Nanobody design against the TIR domain of Drosophila melanogaster Toll-like receptor 7

Target sequence: KLYDAVLLHSAKDSEFVCQHLAAQLETGRPPLRVCLQHRDLAHDATHYQLLEATRVSRRVVILLTRNFLQTEWARCELRRSVHDALRGRPQKLVIIEEPEVAFEAESDIELLPYLKTSAVHRIRRSDRHFWEKLRYAL

Starting nanobody, numbered sequentially along the chain: QVQLQESGGGLVQAGGSLRLSCAASGTTLIDSLAGWYRQAPGKEREFVATIDDDGSTHYADSVKGRFTISRDNAKNTVYLQMNSLKPEDTAVYYCAVRLESEGNKNYWGQGTQVTVSS

The predicted pose of the binder on its target:
């Protein structure tokens, strides 16, 4: 695989993703190869570009924030790419949950199947063991 | 049958304090994630605070330093201590619990009204 993970996130969360999340993963032990949606792919990446990034990545990571639900998850192309990438392989998905959406994300009918399956790693960003759990899931 | 019952709401003057309680029945809160949300009339439901099974807490920026979430597993209860209340804290407050032992199923309480008068 070209990447250990492709990280899907809202452009509004890019500062956190680049400065904290990706920095820790790419410089940690061992360093991980991370494809960031808004750093490494075109701004409005097409279904094909998103699907290709997921194919060359071992894991698909979603930073699940209110921003993500309101922007990226509202895009039909992104939802389609995620569903296609995970068909028959829900264990490929890792969800990083922000506290603001921990209880409300289950009202989204297209996310709910992934949130209810034990095969999908759901890691709360507020967890005191967040980095250990994230590296274990990747 | 799992049920969550909030209590402790009411009318309070600005600058005052209230303590909300969320009592669980039909389950234990051991190994659960618990939280509080609120909804003012005509507005979307808003995150307030969460507490993990290991005691880790997180707060919305609007309530940091004023509100404290806590849990007492022996009493099967989650608390929200609200200090320095403001009129903008007026809302229905909802307790939520996620039970990992039941496949990460979420449960919500019926809500308790908090009204902060100026």
């Amino acid at each position: 695989k070209l990447y250990d993970a492709v990280l899907l996130h809202s452009a509004k969360d890019s500062e956190f993703v680049c400065q904290h999340l990706a920095a820790q993963l790419e410089t940690g032990r061992p360093p991980l190869r991370v494809c960031l949606q808004h750093r490494d792919l075109a701004h409005d990446a097409t279904h094909y570009q998103l699907l290709e990034a997921t194919r060359v990545s071992r894991r698909v990571v979603i930073l699940l924030t209110r921003n993500f639900l309101q922007t990226e998850w509202a895009r039909c192309e992104l939802r389609r790419s995620v569903h296609d990438a995970l068909r028959g392989r829900p264990q490929k998905l890792v969800i990083i949950e922000e506290p603001e959406v921990a209880f409300e994300a289950e009202s989204d009918i297209e996310l709910l199947p992934y949130l209810k399956t034990s095969a999908v790693h759901r890691i709360r960003r507020s967890d005191r063991h967040f980095w250990e759990k994230l590296r274990y899931a990747l | 049958q799992v049920q969550l019952q909030e209590s402790g709401g009411g009318l309070v003057q600005a600058g005052g304090s209230l303590r909300l309680s969320c009592a669980a029945s039909g389950t234990t809160l051991i190994d659960s994630l618990a939280g509080w949300y609120r909804q003012a009339p005509g507005k979307e439901r808003e995150f307030v605070a969460t507490i993990d099974d290991d005691g880790s807490t997180h707060y919305a920026d609007s309530v940091k330093g004023r509100f404290t979430i806590s849990r007492d597993n022996a009493k099967n209860t989650v608390y929200l201590q609200m200090n320095s209340l403001k009129p903008e804290d007026t809302a229905v407050y909802y307790c939520a619990v996620r039970l990992e032992s039941e496949g990460n199923k979420n449960y919500w309480g019926q809500g308790t009204q908090v009204t902060v008068s100026s």

All structures and changes in binding described here were computed, not measured.

Round 1. According to the model, changing binder leucine 33 to isoleucine and asparagine 104 to tyrosine likely diminished binding. Leu33 in CDR1 had rested against target Phe103 and Arg124, while Asn104 in CDR3 had grazed target Arg122. The variant could not be placed reliably, so the cause was unclear, and the starting design remained the template for further replacements.

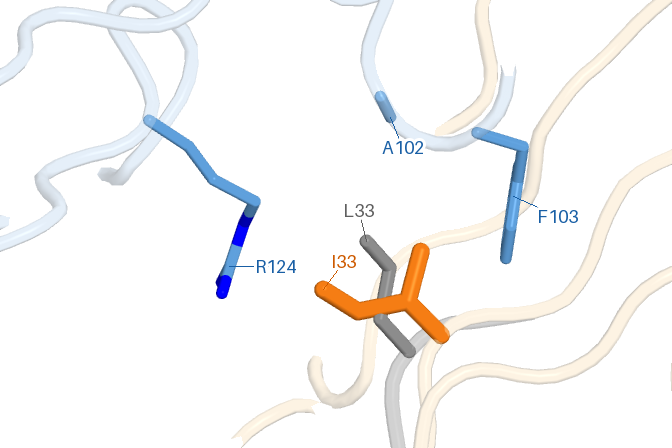
Binder leucine 33 to isoleucine beside target Ala102, Phe103 and Arg124, with the old side chain gray, the new one orange and target residues blue. In every panel, a dashed line is a polar contact in that particular model; the text counts only contacts that most of the models share.

Round 2. With leucine 33 to tryptophan and alanine 96 to valine, the binder was predicted to hold the target more loosely. Both original residues, in CDR1 and CDR3 respectively, had lain against target Phe103. Two larger side chains may have crowded that ring, although no dependable structure emerged to show it.

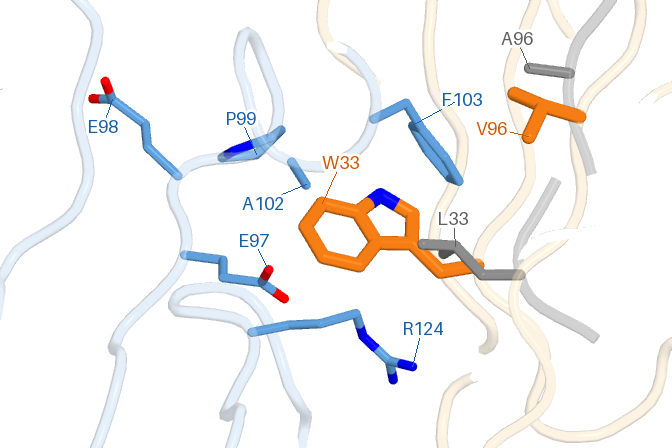
Binder leucine 33 to tryptophan and alanine 96 to valine near target Pro99, Phe103 and Arg124.

Round 3. Isoleucine 30 to serine, glycine 103 to tyrosine and asparagine 104 to tyrosine gave a binder predicted to be on par with the template. Binder position 30 made no lasting contact either way. In CDR3, Tyr103 hydrogen-bonded to the backbone of target Ser118 and met His121 and Arg122, while binder Tyr104 covered target Lys116 through Ser118. The added contacts brought no clear benefit, and nothing was kept.

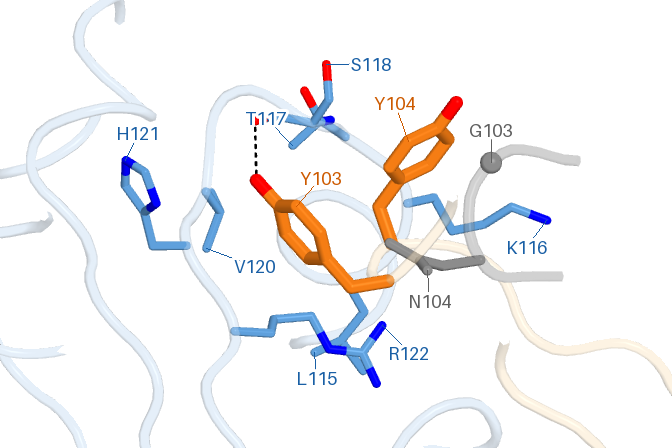
Binder glycine 103 and asparagine 104, each changed to tyrosine, near target Lys116, Ser118 and Arg122.

Round 4. Predicted binding was stronger after changing binder aspartate 52 to alanine and asparagine 104 to tyrosine. Position 52 in CDR2 gave up a salt bridge to target Arg124, but Tyr104 settled against target Arg122, and binder His58 reached target Ser126. Aromatic packing on arginine or removal of a partly buried charge could have helped. Both replacements entered the template.

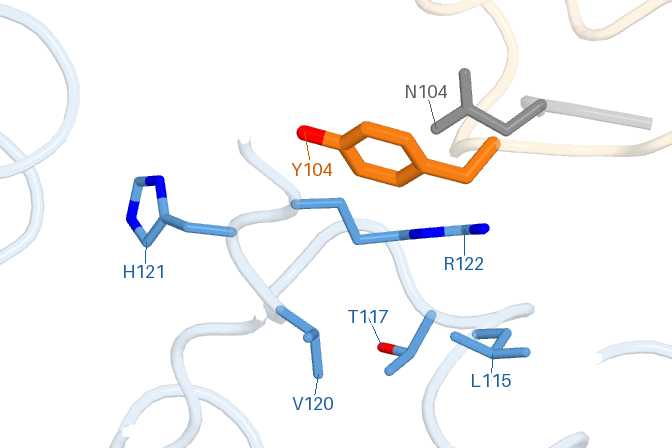
Binder asparagine 104 to tyrosine near target Val120, His121 and Arg122.

Round 5. The computed verdict on binder serine 32 to glutamine, leucine 33 to isoleucine and arginine 98 to glutamine was improved binding. Gln32 brushed target Arg124, and Ile33 added target Pro99 and Ala102 to leucine's contacts. In CDR3, Gln98 traded a salt bridge with target Glu97 for hydrogen bonds to Arg124, removing a positive charge near target Arg122. The binder shifted, its framework Tyr37 switching hydrogen-bond partners from target Glu100 to Glu104. Less repulsion and a closer nonpolar fit were plausible reasons, and all three replacements were carried forward.

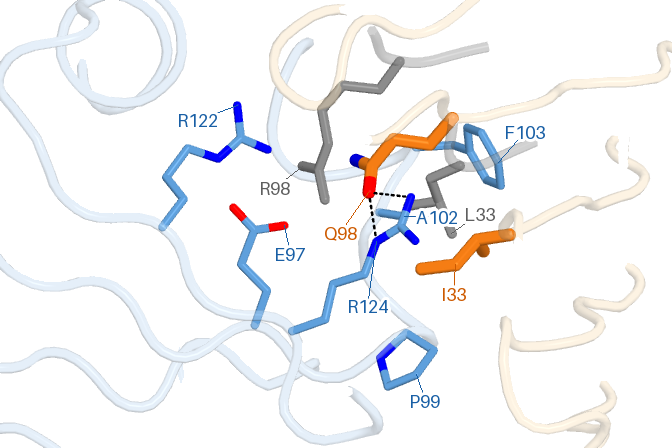
Binder arginine 98 to glutamine and leucine 33 to isoleucine near target Glu97, Phe103 and Arg124.

Round 6. If binder aspartate 54 went to alanine and leucine 99 to valine, recognition of the target was expected to deteriorate. Ala54 in CDR2 lost the contact with target Ser126, while Val99, like leucine, only skimmed target Arg124. Binder Tyr37 also lost its hydrogen bond to target Glu104. These small losses may have added up, and the template stood.

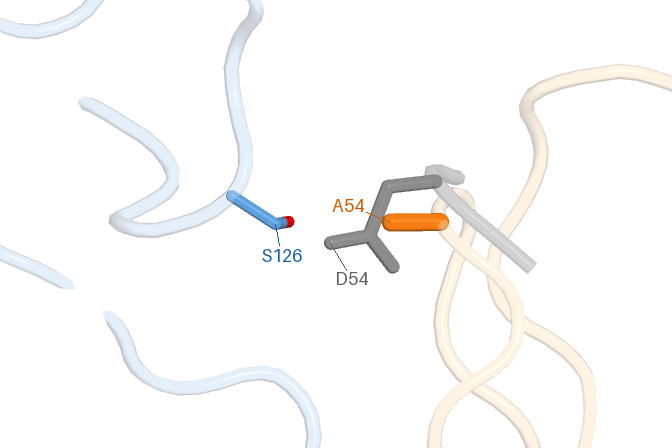
Binder aspartate 54 to alanine beside target Ser126.

Round 7. By the model's account, binder valine 97 to leucine and glutamate 100 to glutamine likely had no effect on binding. Position 97 stayed at the fringe of target Phe103. Gln100 gave up salt bridges to target Arg124 and Lys133 but hydrogen-bonded to target Asp127, whose charge had probably repelled the glutamate. Loss and gain may have cancelled, and neither replacement was adopted.

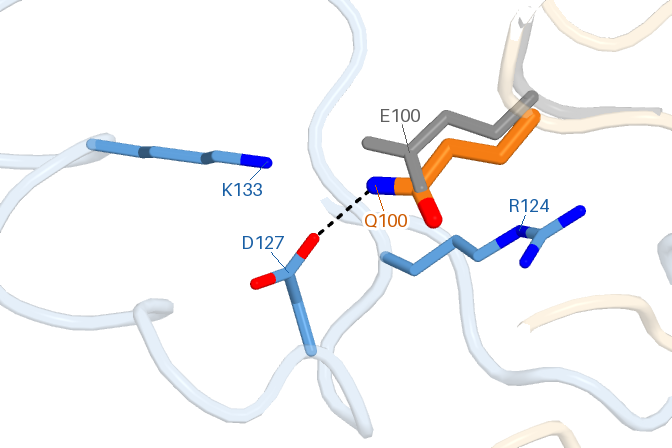
Binder glutamate 100 to glutamine among target Arg124, Asp127 and Lys133.

Round 8. With isoleucine 33 to glutamate and tyrosine 104 to lysine, the nanobody was predicted to bind far more loosely, and no reliable complex emerged. Glu33 would have pushed a charge against nonpolar target Pro99, Ala102 and Phe103, where isoleucine had sat. Lys104 would have put a positive charge where the tyrosine had leaned on target Arg122 and Arg124. Either could have been costly.

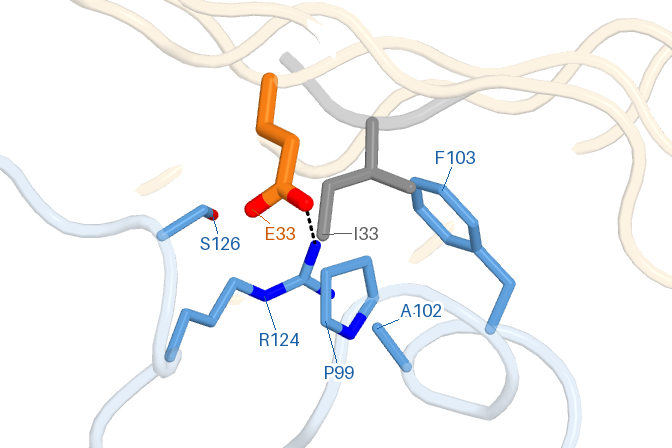
Binder isoleucine 33 to glutamate near target Pro99, Ala102, Phe103 and Arg124.

Round 9. Returning isoleucine 33 to leucine and alanine 52 to aspartate gave a much poorer predicted binder than the template. Leu33 no longer reached target Ala102, while Asp52 hydrogen-bonded to target Ser126 without recovering its old salt bridge. Binder Tyr37 lost its hydrogen bond to target Glu104, and binder Phe47 left target Arg66. This supported Ile33 and Ala52 as a pair without separating their contributions.

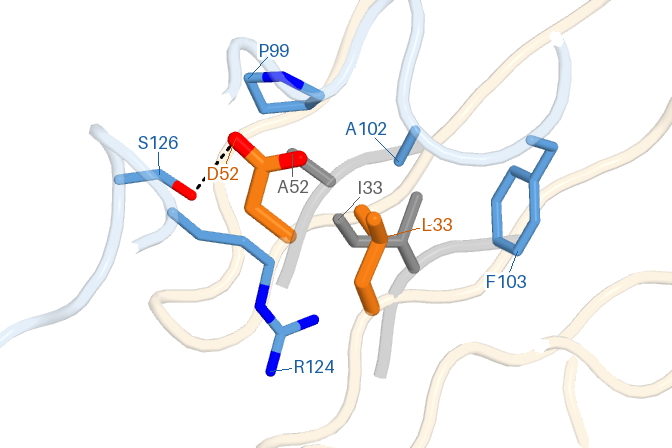
Binder isoleucine 33 to leucine and alanine 52 to aspartate near target Pro99, Ala102 and Ser126.

Round 10. Modelled binding was far weaker after changing binder aspartate 53 to proline, glutamate 100 to isoleucine and asparagine 106 to leucine. Both acids had formed salt bridges with target Arg124, and Asn106 in CDR3 had hydrogen-bonded to target Glu106 and the Ala102 backbone. The variant had no trustworthy placement, but nonpolar side chains could have supplied none of those bonds.

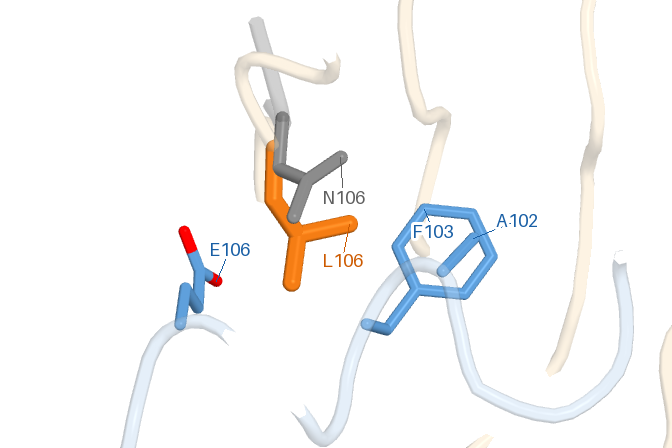
Binder asparagine 106 to leucine, overlaid on the template's pose, near target Ala102, Phe103 and Glu106.

Round 11. For binder aspartate 53 to serine and asparagine 106 to glutamine, the computed verdict was sharply worsened binding. Serine lacked the charge that had paired Asp53 in CDR2 with target Arg124, and glutamine was perhaps too long for asparagine's bonds to target Ala102 and Glu106. The binding geometry was unresolved, but polarity alone appeared insufficient for at least one position.

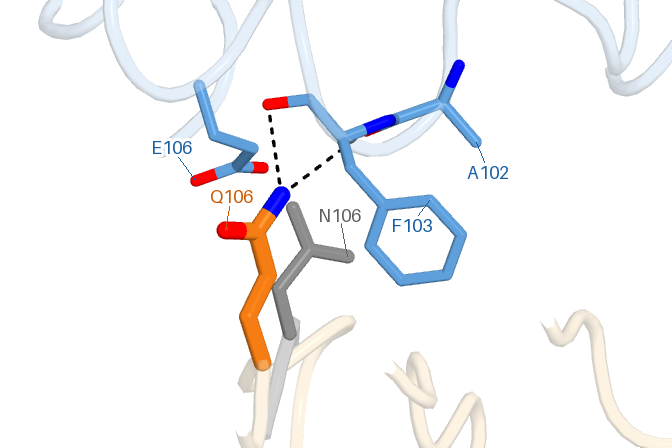
Binder asparagine 106 to glutamine near target Ala102, Phe103 and Glu106.

Round 12. If binder glutamate 100 went to lysine and tyrosine 104 to phenylalanine, recognition was predicted to decline. Lys100 paired with target Asp127, but forfeited the salt bridges to target Arg124 and Lys133 and sat near the arginine's like charge. Phe104 still lay against target Arg122 and Arg124 but lost the hydrogen bond to the Arg122 backbone. Either change might have explained the result.

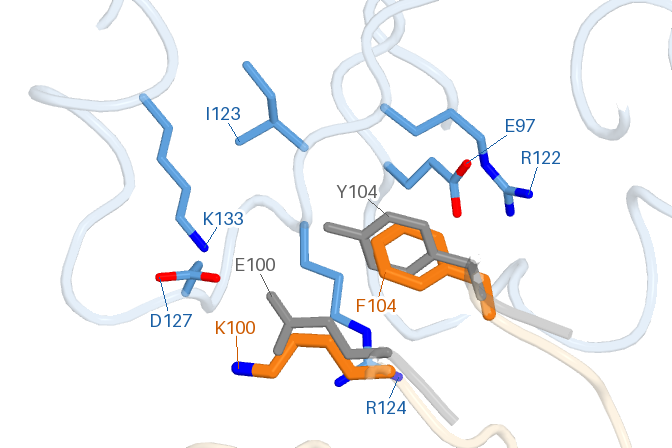
Binder glutamate 100 to lysine and tyrosine 104 to phenylalanine near target Arg122, Arg124, Asp127 and Lys133.

Round 13. The model indicated that binder isoleucine 33 to glutamate, aspartate 53 to tyrosine and valine 97 to tyrosine likely diminished binding greatly. No credible arrangement was found. Possible causes were a charge facing target Pro99 and Phe103, the loss of Asp53's bonds to target Arg124 and Ser126, and added bulk where Val97 had scarcely met the target.

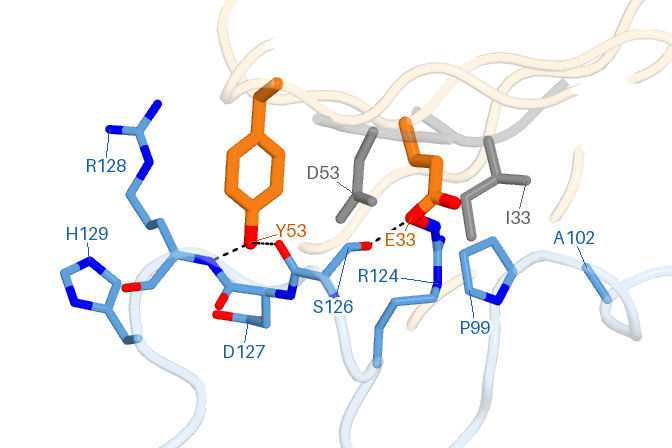
Binder isoleucine 33 to glutamate and aspartate 53 to tyrosine near target Pro99, Arg124 and Ser126.

Round 14. With alanine 34 to lysine and aspartate 53 to leucine, the binder was expected to grip the target much more loosely. Ala34 in CDR1 had only grazed target Phe103, and a long charged residue may not have fitted there. Leu53 could not have preserved the polar bonds to target Arg124 and Ser126. Without a reliable structure, both explanations stayed tentative.

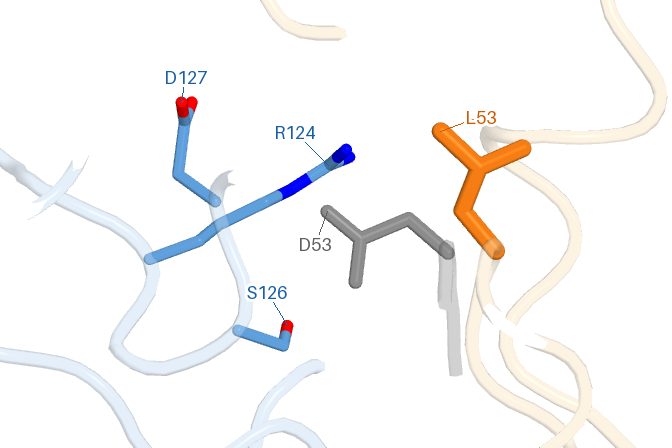
Binder aspartate 53 to leucine, overlaid on the template's pose, near target Arg124, Ser126 and Asp127.

Round 15. Leucine 99 to isoleucine and glycine 103 to tyrosine made a better predicted binder than the template, and both were kept. Position 99 remained marginal to target Arg124. Where glycine had just brushed target Arg122, Tyr103 lay across target Lys116, Thr117, Ser118 and Arg122 and hydrogen-bonded to the backbones of Thr117 and Val120. That added surface was a plausible cause, though the tyrosine was never tested alone and had appeared without net gain in round 3, in a different setting.

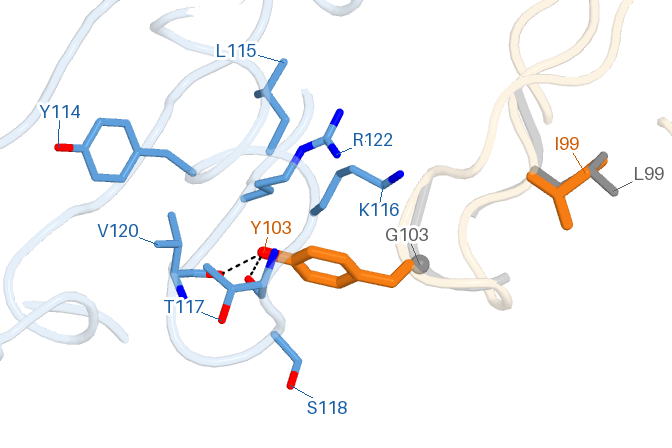
Binder glycine 103 to tyrosine and leucine 99 to isoleucine, with target Lys116, Thr117, Val120 and Arg122.

Round 16. Computed binding was much weaker after changing binder threonine 50 to isoleucine, aspartate 54 to leucine and asparagine 106 to tyrosine. The two CDR2 residues had made only glancing contacts, whereas Asn106 had fitted against target Ala102, Phe103 and Glu106. A bulky ring may have disrupted its hydrogen bonds, but the variant's position was too uncertain to tell.

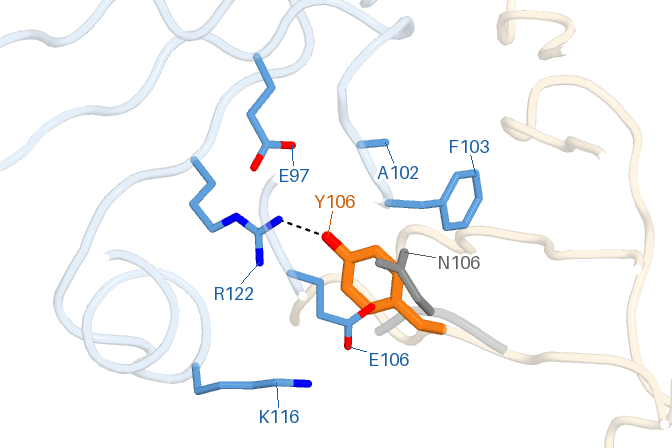
Binder asparagine 106 to tyrosine near target Ala102, Phe103 and Glu106.

Round 17. The predicted verdict on binder tyrosine 103 to phenylalanine and asparagine 106 to aspartate was greatly worsened binding, with no dependable complex. Both replacements largely preserved shape. However, phenylalanine lacked the hydroxyl that had probably bonded to the target backbone at Thr117 and Val120, and aspartate would have faced the like charge of target Glu106. Neither was kept.

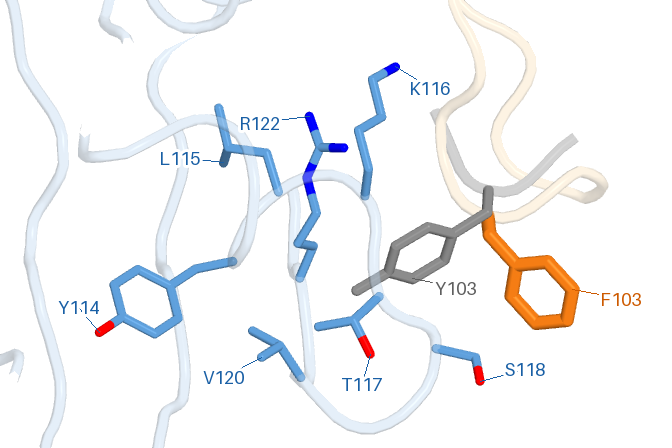
Binder tyrosine 103 to phenylalanine near target Thr117, Ser118, Val120 and Arg122.

The best design came from round 15 and was predicted to bind far better than the starting nanobody. It carried the replacements Gln32, Ile33, Ala52, Gln98, Ile99, Tyr103 and Tyr104.

Final sequence: QVQLQESGGGLVQAGGSLRLSCAASGTTLIDQIAGWYRQAPGKEREFVATIADDGSTHYADSVKGRFTISRDNAKNTVYLQMNSLKPEDTAVYYCAVQIESEYYKNYWGQGTQVTVSS

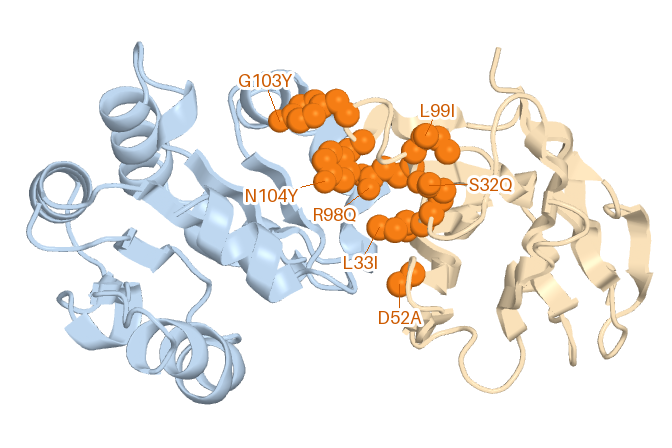
The final complex, with the target pale blue, the binder pale orange and side chains that differ from the start as orange spheres.

The predictions favored a snug nonpolar fit over target Pro99, Ala102 and Phe103, supplied by binder Ile33, small residues at 52 and 96, and framework Tyr37 and Trp108. Around target Arg124 they favored acids at binder 53 and 100 and neutral hydrogen-bonding glutamines at 32 and 98, although glutamine at 100 was tolerated. Binder tyrosines at 103 and 104 combined packing with hydrogen bonds to the target backbone between Thr117 and Arg122. Binder Asn106 offered a short, neutral amide to target Ala102 and Glu106.

The predictions disfavored charge or great bulk at binder 33, positive residues facing the target's arginines, and every variant that replaced binder Asp53 or Asn106. Because replacements always came in groups, these preferences for single positions remained inferences.